# Fitting a minibinder to a bacterial DUF2251 domain-containing protein

This site on a bacterial DUF2251 domain-containing protein posed a mixed chemical problem. Its strands and loops placed tyrosines and aliphatic side chains among charged groups and exposed backbone, so a binder had to cover nonpolar surface while still giving polar atoms a partner.

Target sequence: MTILVTLQAQLIVGEAQVIKSLAPEGMLAAVFEDDGRTGYFYALDESVEGNPILDAVHIYNVEDISDAHIPSDVKIGWSEDSQKCVLLINGYPHAAFDFVGKNGYCRSGYPPPINKVWSVSGHEWSDSVDDFFR

Starting minibinder, 71 residues: QLSPSAERFLQYLIGNVGLESEEDIRLVREAFELLAAGDPAARELYETMSDDAKEVVDHFIQYLKHSGEIQ

Structure prediction before any mutation:
């Protein structure tokens, strides 16, 4: 699968930042946020009236990052068909959303499943997620 | 008031639990305002909530603990 990097930014962990990337086509979007305490990645469908947030995955707690003062490279990439996205920090995939399969993935596996439509089995990373980027 | 980030996570919870009642959503938000103020009325309000509203509150408290925002 070919990944189109749609956003690149520099991140200093713990400095508040919101980074939104629109899918190449359609109304899907992904948002990375560091609020000074945590990093989170969100899947959005902006065609939805009311609440556009489809899913949320935890990326880090700022207090756990030993080299937070060193800037990181953040990229958000999308498959060309707009069905999948990935969050890369220093080239490493930290999170992904599959909008067709309705599942989010992250390294911590947080949050646990909330038993509705998205991520009904949780957010744990698996080897199959690595294949999104091939 | 909730920070924009906490509001975003709360919206995720409301949508994923399927909390549709506007009154229930208002009660959830009020409980967190009371909690932020350290007001023990937050627990009393929680006990009056529907099961779905309680589920949102329970997950949001875990979010706050997981983030280190509360103990």
């Amino acid at each position: 699968m070919t990944i189109l990097v749609t956003l690149q930014a520099q991140l200093i962990v713990g400095e508040a930042q919101v980074i939104k990337s629109l899918a190449p086509e359609g109304m899907l979007a992904a948002v990375f946020e560091d609020d000074g305490r945590t990093g989170y990645f969100y899947a959005l469908d902006e065609s939805v009236e009311g609440n556009p947030i489809l899913d949320a995955v935890h990326i880090y707690n700022v207090e756990d990052i030993s080299d937070a003062h060193i800037p990181s490279d953040v990229k958000i990439g999308w498959s060309e068909d707009s069905q999948k996205c990935v969050l890369l920090i220093n080239g490493y995939p930290h999170a992904a959303f599959d909008f067709v399969g309705k599942n989010g993935y992250c390294r911590s596996g947080y949050p646990p499943p909330i038993n509705k439509v998205w991520s009904v089995s949780g957010h744990e990373w698996s080897d199959s997620v690595d294949d999104f980027f091939r | 008031q909730l920070s924009p980030s906490a509001e975003r996570f709360l919206q995720y919870l409301i949508g994923n639990v399927g909390l549709e009642s506007e009154e229930d959503i208002r009660l959830v938000r009020e409980a967190f305002e009371l909690l932020a103020a350290g007001d023990p009325a937050a627990r009393e309000l929680y006990e009056t909530m529907s099961d779905d509203a309680k589920e949102v509150v329970d997950h949001f408290i875990q979010y706050l603990k997981h983030s280190g925002e509360i103990q």

All structures and binding outcomes here are computed predictions, with no measurements behind them.

The binder's helix 1 ran from target D35, past Y40 and Y42, to L54 and I114. Helix 4 met target Y40, H58, Y110 and I114. Each variant was made from, and compared with, the best design so far, called the reference.

## S5->K

Replacing binder S5 with lysine gave a large predicted loss. This helix 1 serine had rested against target D35 and hydrogen-bonded to it. Lysine can pair with aspartate, but no reliable binding pose emerged, perhaps because the long side chain lacked room.

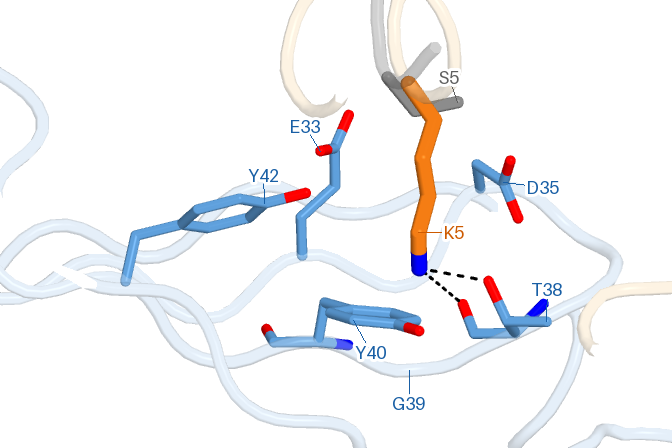
S5->K, with the old side chain in gray, the new one in orange and target residues, including E33, D35 and Y40, in blue. These views use one predicted model apiece and draw its polar contacts as dashes; only those that persist from model to model count as bonds in the text.

## F9->I

F9->I, in helix 1, was expected to reduce affinity sharply. Phenylalanine had covered target Y40, A56 and P111, whereas isoleucine met Y40 and Y42. Binder Y12 also lost touch with target P111 and I114. New hydrogen bonds from helix 4 apparently did not compensate for the disturbed packing.

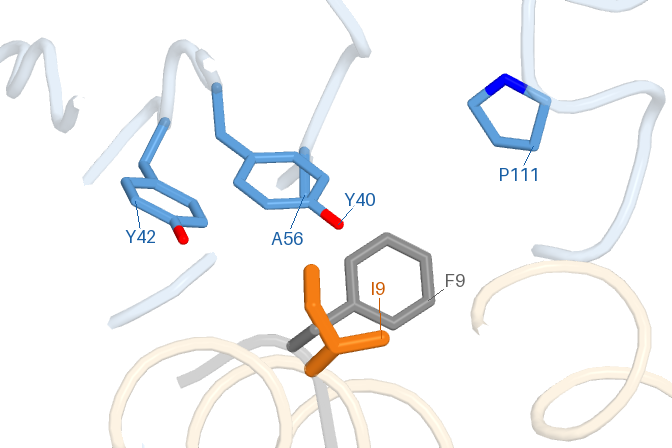
F9->I beside target Y40, Y42, A56 and P111.

## H66->Q

In helix 4, H66->Q was predicted to be very harmful. Histidine had lain against target H58 and Y110, with a backbone hydrogen bond to N61. Glutamine hydrogen-bonded to target Y40, H58 and N61 but gave up the ring packing. That packing may have been worth more, since new hydrogen bonds must repay the cost of displacing water.

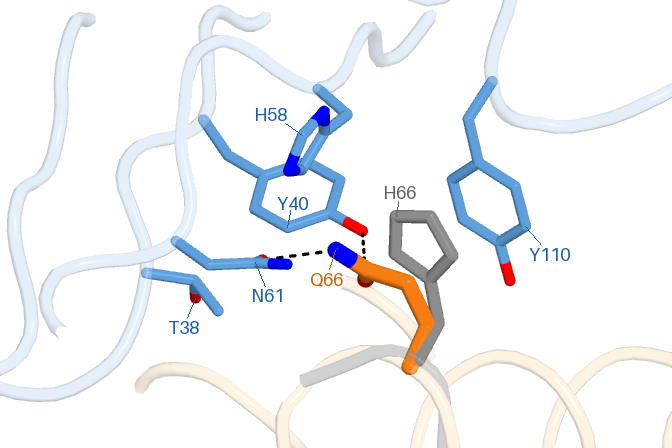
H66->Q among target Y40, H58, N61 and Y110.

## Y63->W

The Y63->W variant was predicted to bind far more weakly. The helix 4 tyrosine had leaned on target Y40 and made a backbone hydrogen bond to Y110. With tryptophan, the binder could not be placed with confidence, suggesting that the larger ring system fitted poorly.

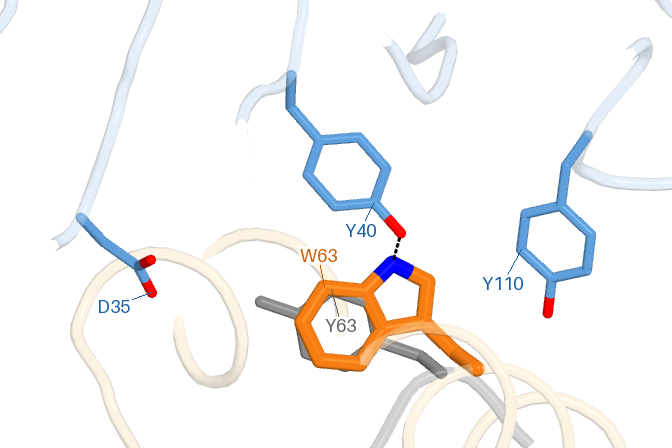
Y63->W with target D35, Y40 and Y110.

## N16->L

A large predicted loss followed N16->L in helix 1. Asparagine had touched target I114 and hydrogen-bonded to the backbone of L54. Leucine contacted target I114 and N115, but its hydrocarbon side chain could not make that bond. Binder F9 and Y12 also lost packing against the target's P111 loop, so either change may have contributed.

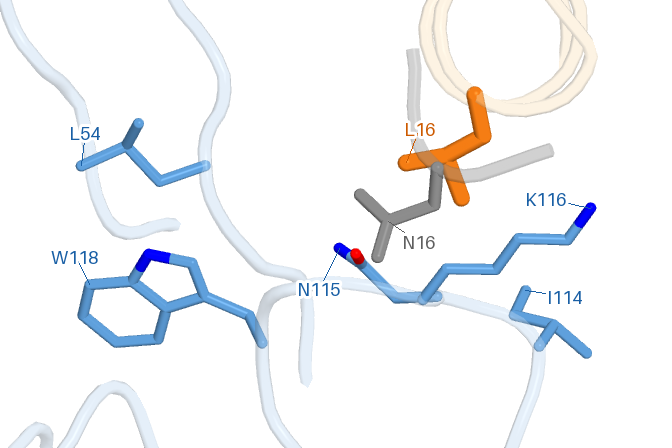
N16->L near target L54, I114 and N115.

## N16->Q

At the same position, N16->Q was expected to enhance affinity. Glutamine preserved the bond to the target's L54 backbone and the contact with I114, while adding packing and a hydrogen bond with N115. Its extra methylene probably extended the reach of an amide that this position already favored. This variant became the reference.

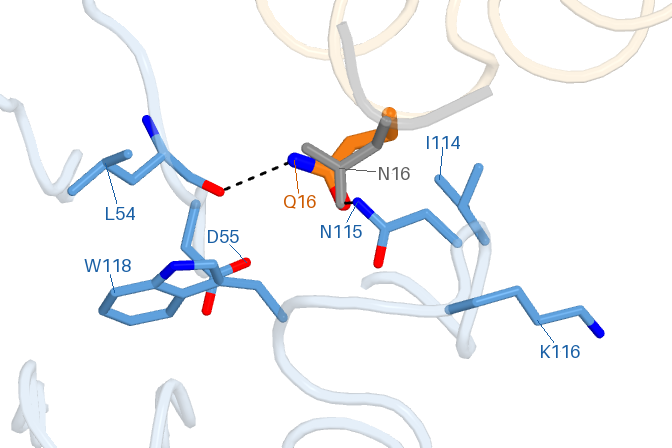
N16->Q near target L54, D55, I114 and N115.

## F9->L

With Q16 in place, F9->L was predicted to be strongly harmful. In the reference, the phenyl ring sat against target Y40 and A56, while the leucine variant yielded no trustworthy complex. Together with the isoleucine result, this suggested that hydrophobicity alone did not satisfy position 9.

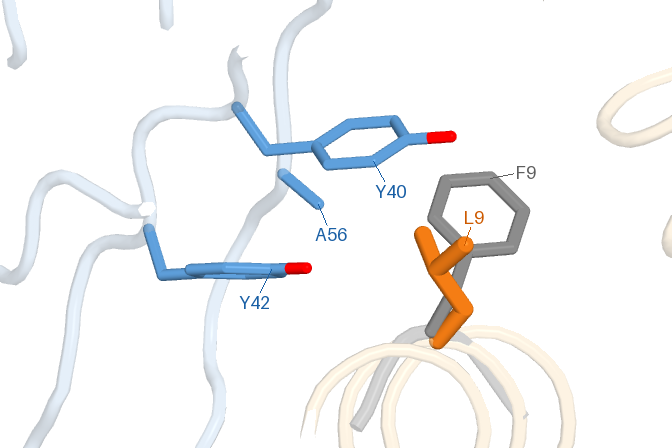
F9->L beside target Y40, Y42 and A56.

## S5->K alongside Q16

Repeated on the Q16 reference, S5->K was expected to reduce affinity greatly. Serine had still been hydrogen-bonded to target D35, and lysine again left the binding arrangement uncertain. The change farther along helix 1 had evidently made this position no more accommodating.

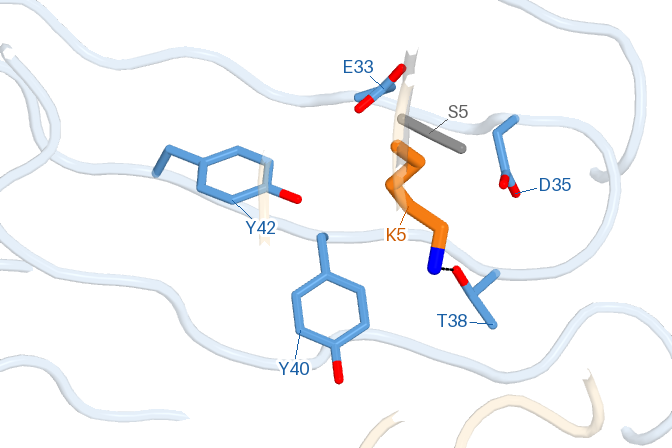
S5->K with target E33, D35, T38, Y40 and Y42.

## S67->R

S67->R, in helix 4, produced a predicted gain. Serine had only grazed target R37, T38 and N61. Arginine formed a salt bridge with target D35, hydrogen-bonded to T38 and lay against R37 and T38. These interactions apparently outweighed the repulsion from the nearby positive charge of target R37. The new reference carried both Q16 and R67.

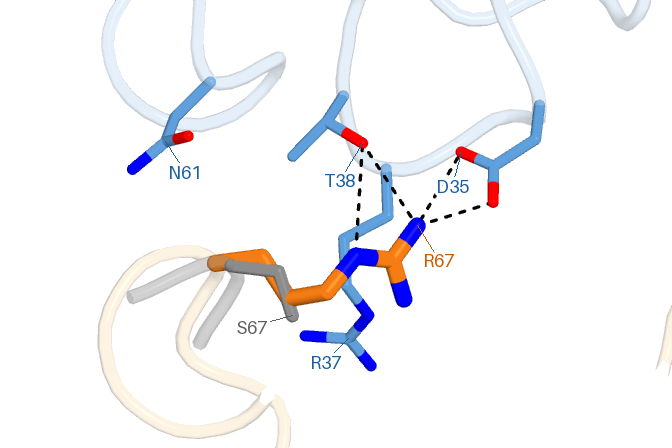
S67->R among target D35, R37, T38 and N61.

## S5->H

The S5->H variant was predicted to bind more weakly. Like serine, histidine touched target D35 and hydrogen-bonded to it, so the contacts did not explain the difference. A preference for a small side chain would fit both this result and those with lysine.

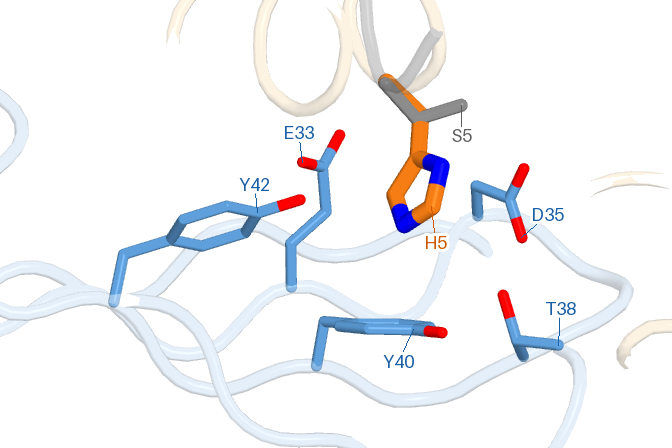
S5->H with target E33, D35, T38, Y40 and Y42.

## G18->Q

G18->Q, in a binder loop, was predicted to be harmless, leaving binding about the same. Glycine had scarcely reached target K116, and glutamine settled against V117. This contact at the rim seemed to add little, and the reference kept glycine.

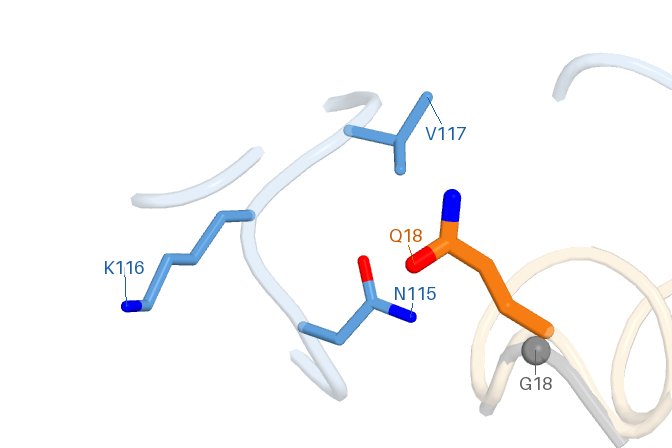
G18->Q next to target N115, K116 and V117.

## F9->Q

The F9->Q variant was predicted to bind more tightly. Phenylalanine's packing against target Y40, A56 and P111 gave way to a hydrogen bond with Y42. Nearby, binder R8 gained packing against target E33, as did binder Q11 against target N51 and I53.

A tyrosine offers a hydroxyl as well as a ring, so an amide may have suited this spot in a way that isoleucine and leucine could not, although those were tried on earlier references. Q9 joined Q16 and R67 in the reference.

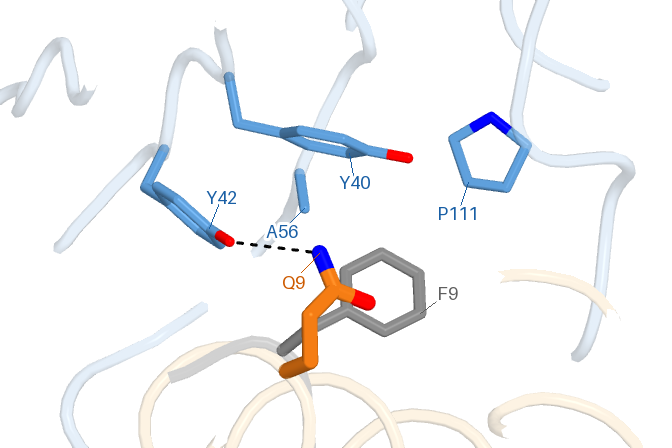
F9->Q beside target Y40, Y42, A56 and P111.

## Q11->V

Predicted affinity was essentially unchanged by Q11->V in helix 1. Valine retained the backbone hydrogen bond with target N51 and the packing against N51 and I53. The glutamine amide therefore seemed dispensable here, but with no advantage to valine, Q11 stayed.

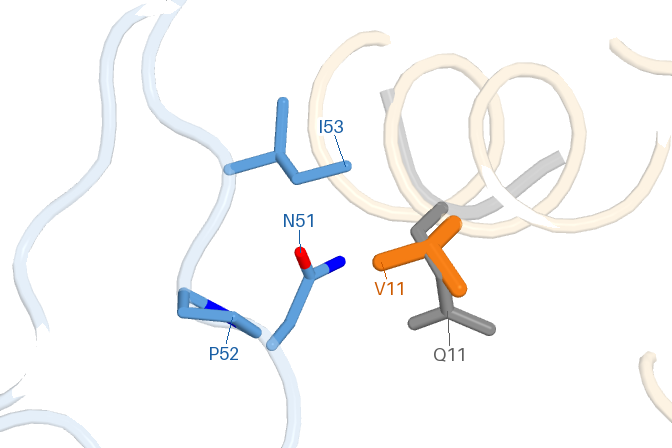
Q11->V next to target N51, P52 and I53.

## H59->N

In helix 4, H59->N was predicted to be neutral. Asparagine rested against target I114, as histidine had. The backbone hydrogen bond between binder Y63 and target Y110 disappeared at no evident cost. A ring seemed unnecessary at position 59, though the replacement was not carried forward.

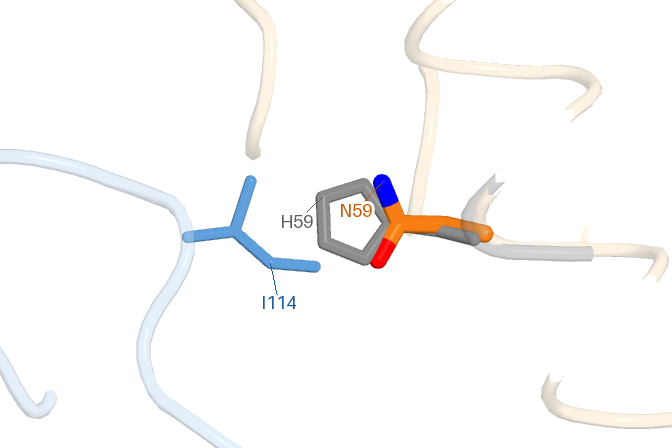
H59->N with target I114.

## Q62->L

Q62->L, also in helix 4, brought neither a predicted gain nor a loss. The backbone hydrogen bond with target Y110 survived, while binder Q11 lost contact with target I53. Because the bond did not require glutamine's amide, the side chain may have mattered little. The reference retained Q62.

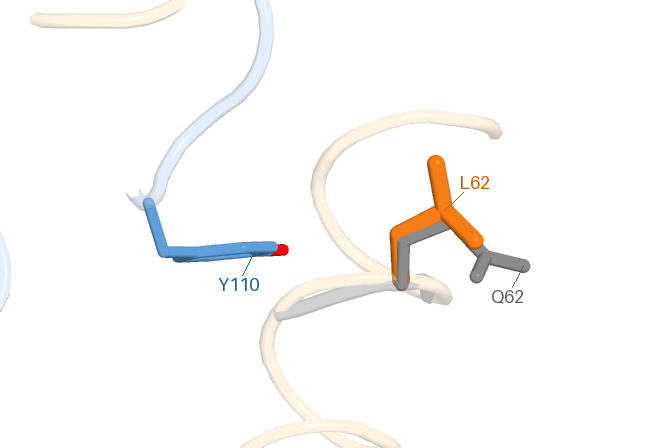
Q62->L with target Y110.

## R67->F

R67->F was expected to reduce affinity severely. Arginine had supplied the salt bridge to target D35 and the hydrogen bond to T38, neither of which a phenyl ring can make. No dependable pose was found for the variant. Since even serine had been tolerated here, rigid nonpolar bulk was probably a liability in itself. R67 was kept.

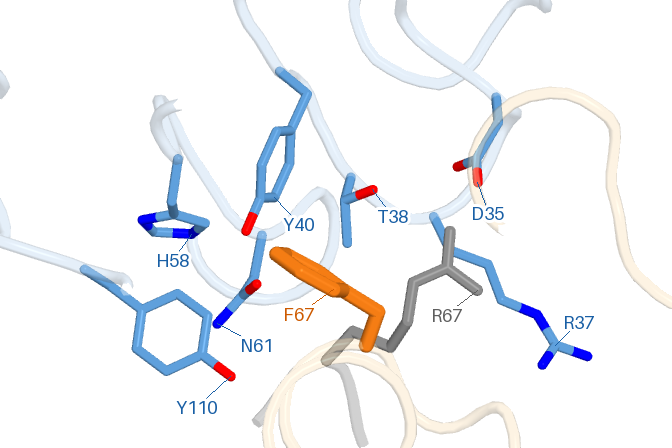
R67->F among target D35, R37, T38 and N61.

## The design with F9->Q, N16->Q and S67->R

The best design overall combined these three replacements. It was predicted to bind far more tightly than the starting minibinder, and its interface was modelled with confidence.

Final sequence: QLSPSAERQLQYLIGQVGLESEEDIRLVREAFELLAAGDPAARELYETMSDDAKEVVDHFIQYLKHRGEIQ

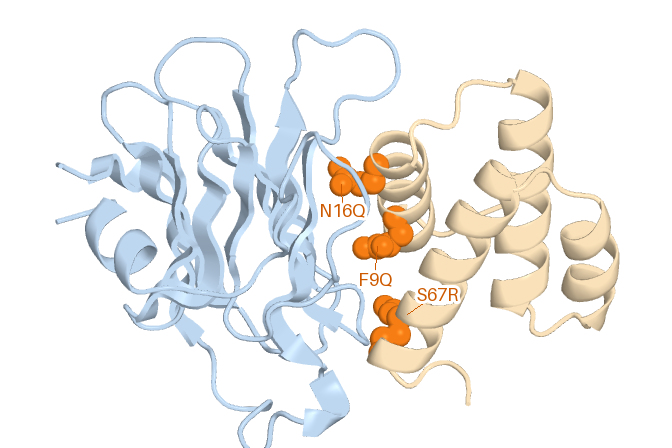
The whole final complex, with the target in pale blue, the binder in pale orange and the side chains from F9->Q, N16->Q and S67->R as orange spheres.

## What this target wants from a binder

On helix 1, the predictions favored polar side chains of suitable length: a small serine at position 5 for target D35, glutamine at 9 for target Y42, and glutamine at 16 for the target's L54 backbone and N115. Binder R8 paired with target E33, and binder Y12 covered a patch including target I53, A56, P111 and I114, though neither position was varied.

On helix 4, they favored tyrosine at 63 against target Y40, histidine at 66 against target H58 and Y110, and arginine at 67 reaching target D35 and T38. Binder positions 11, 18, 59 and 62 each tolerated the one replacement tried, without a predicted gain.

The predictions argued against larger side chains at binder position 5, branched aliphatic ones at 9 and 16, tryptophan at 63, glutamine at 66 and phenylalanine at 67. Overall, they favored keeping the rings of helix 4 in place and adding polar groups where they could reach a specific partner.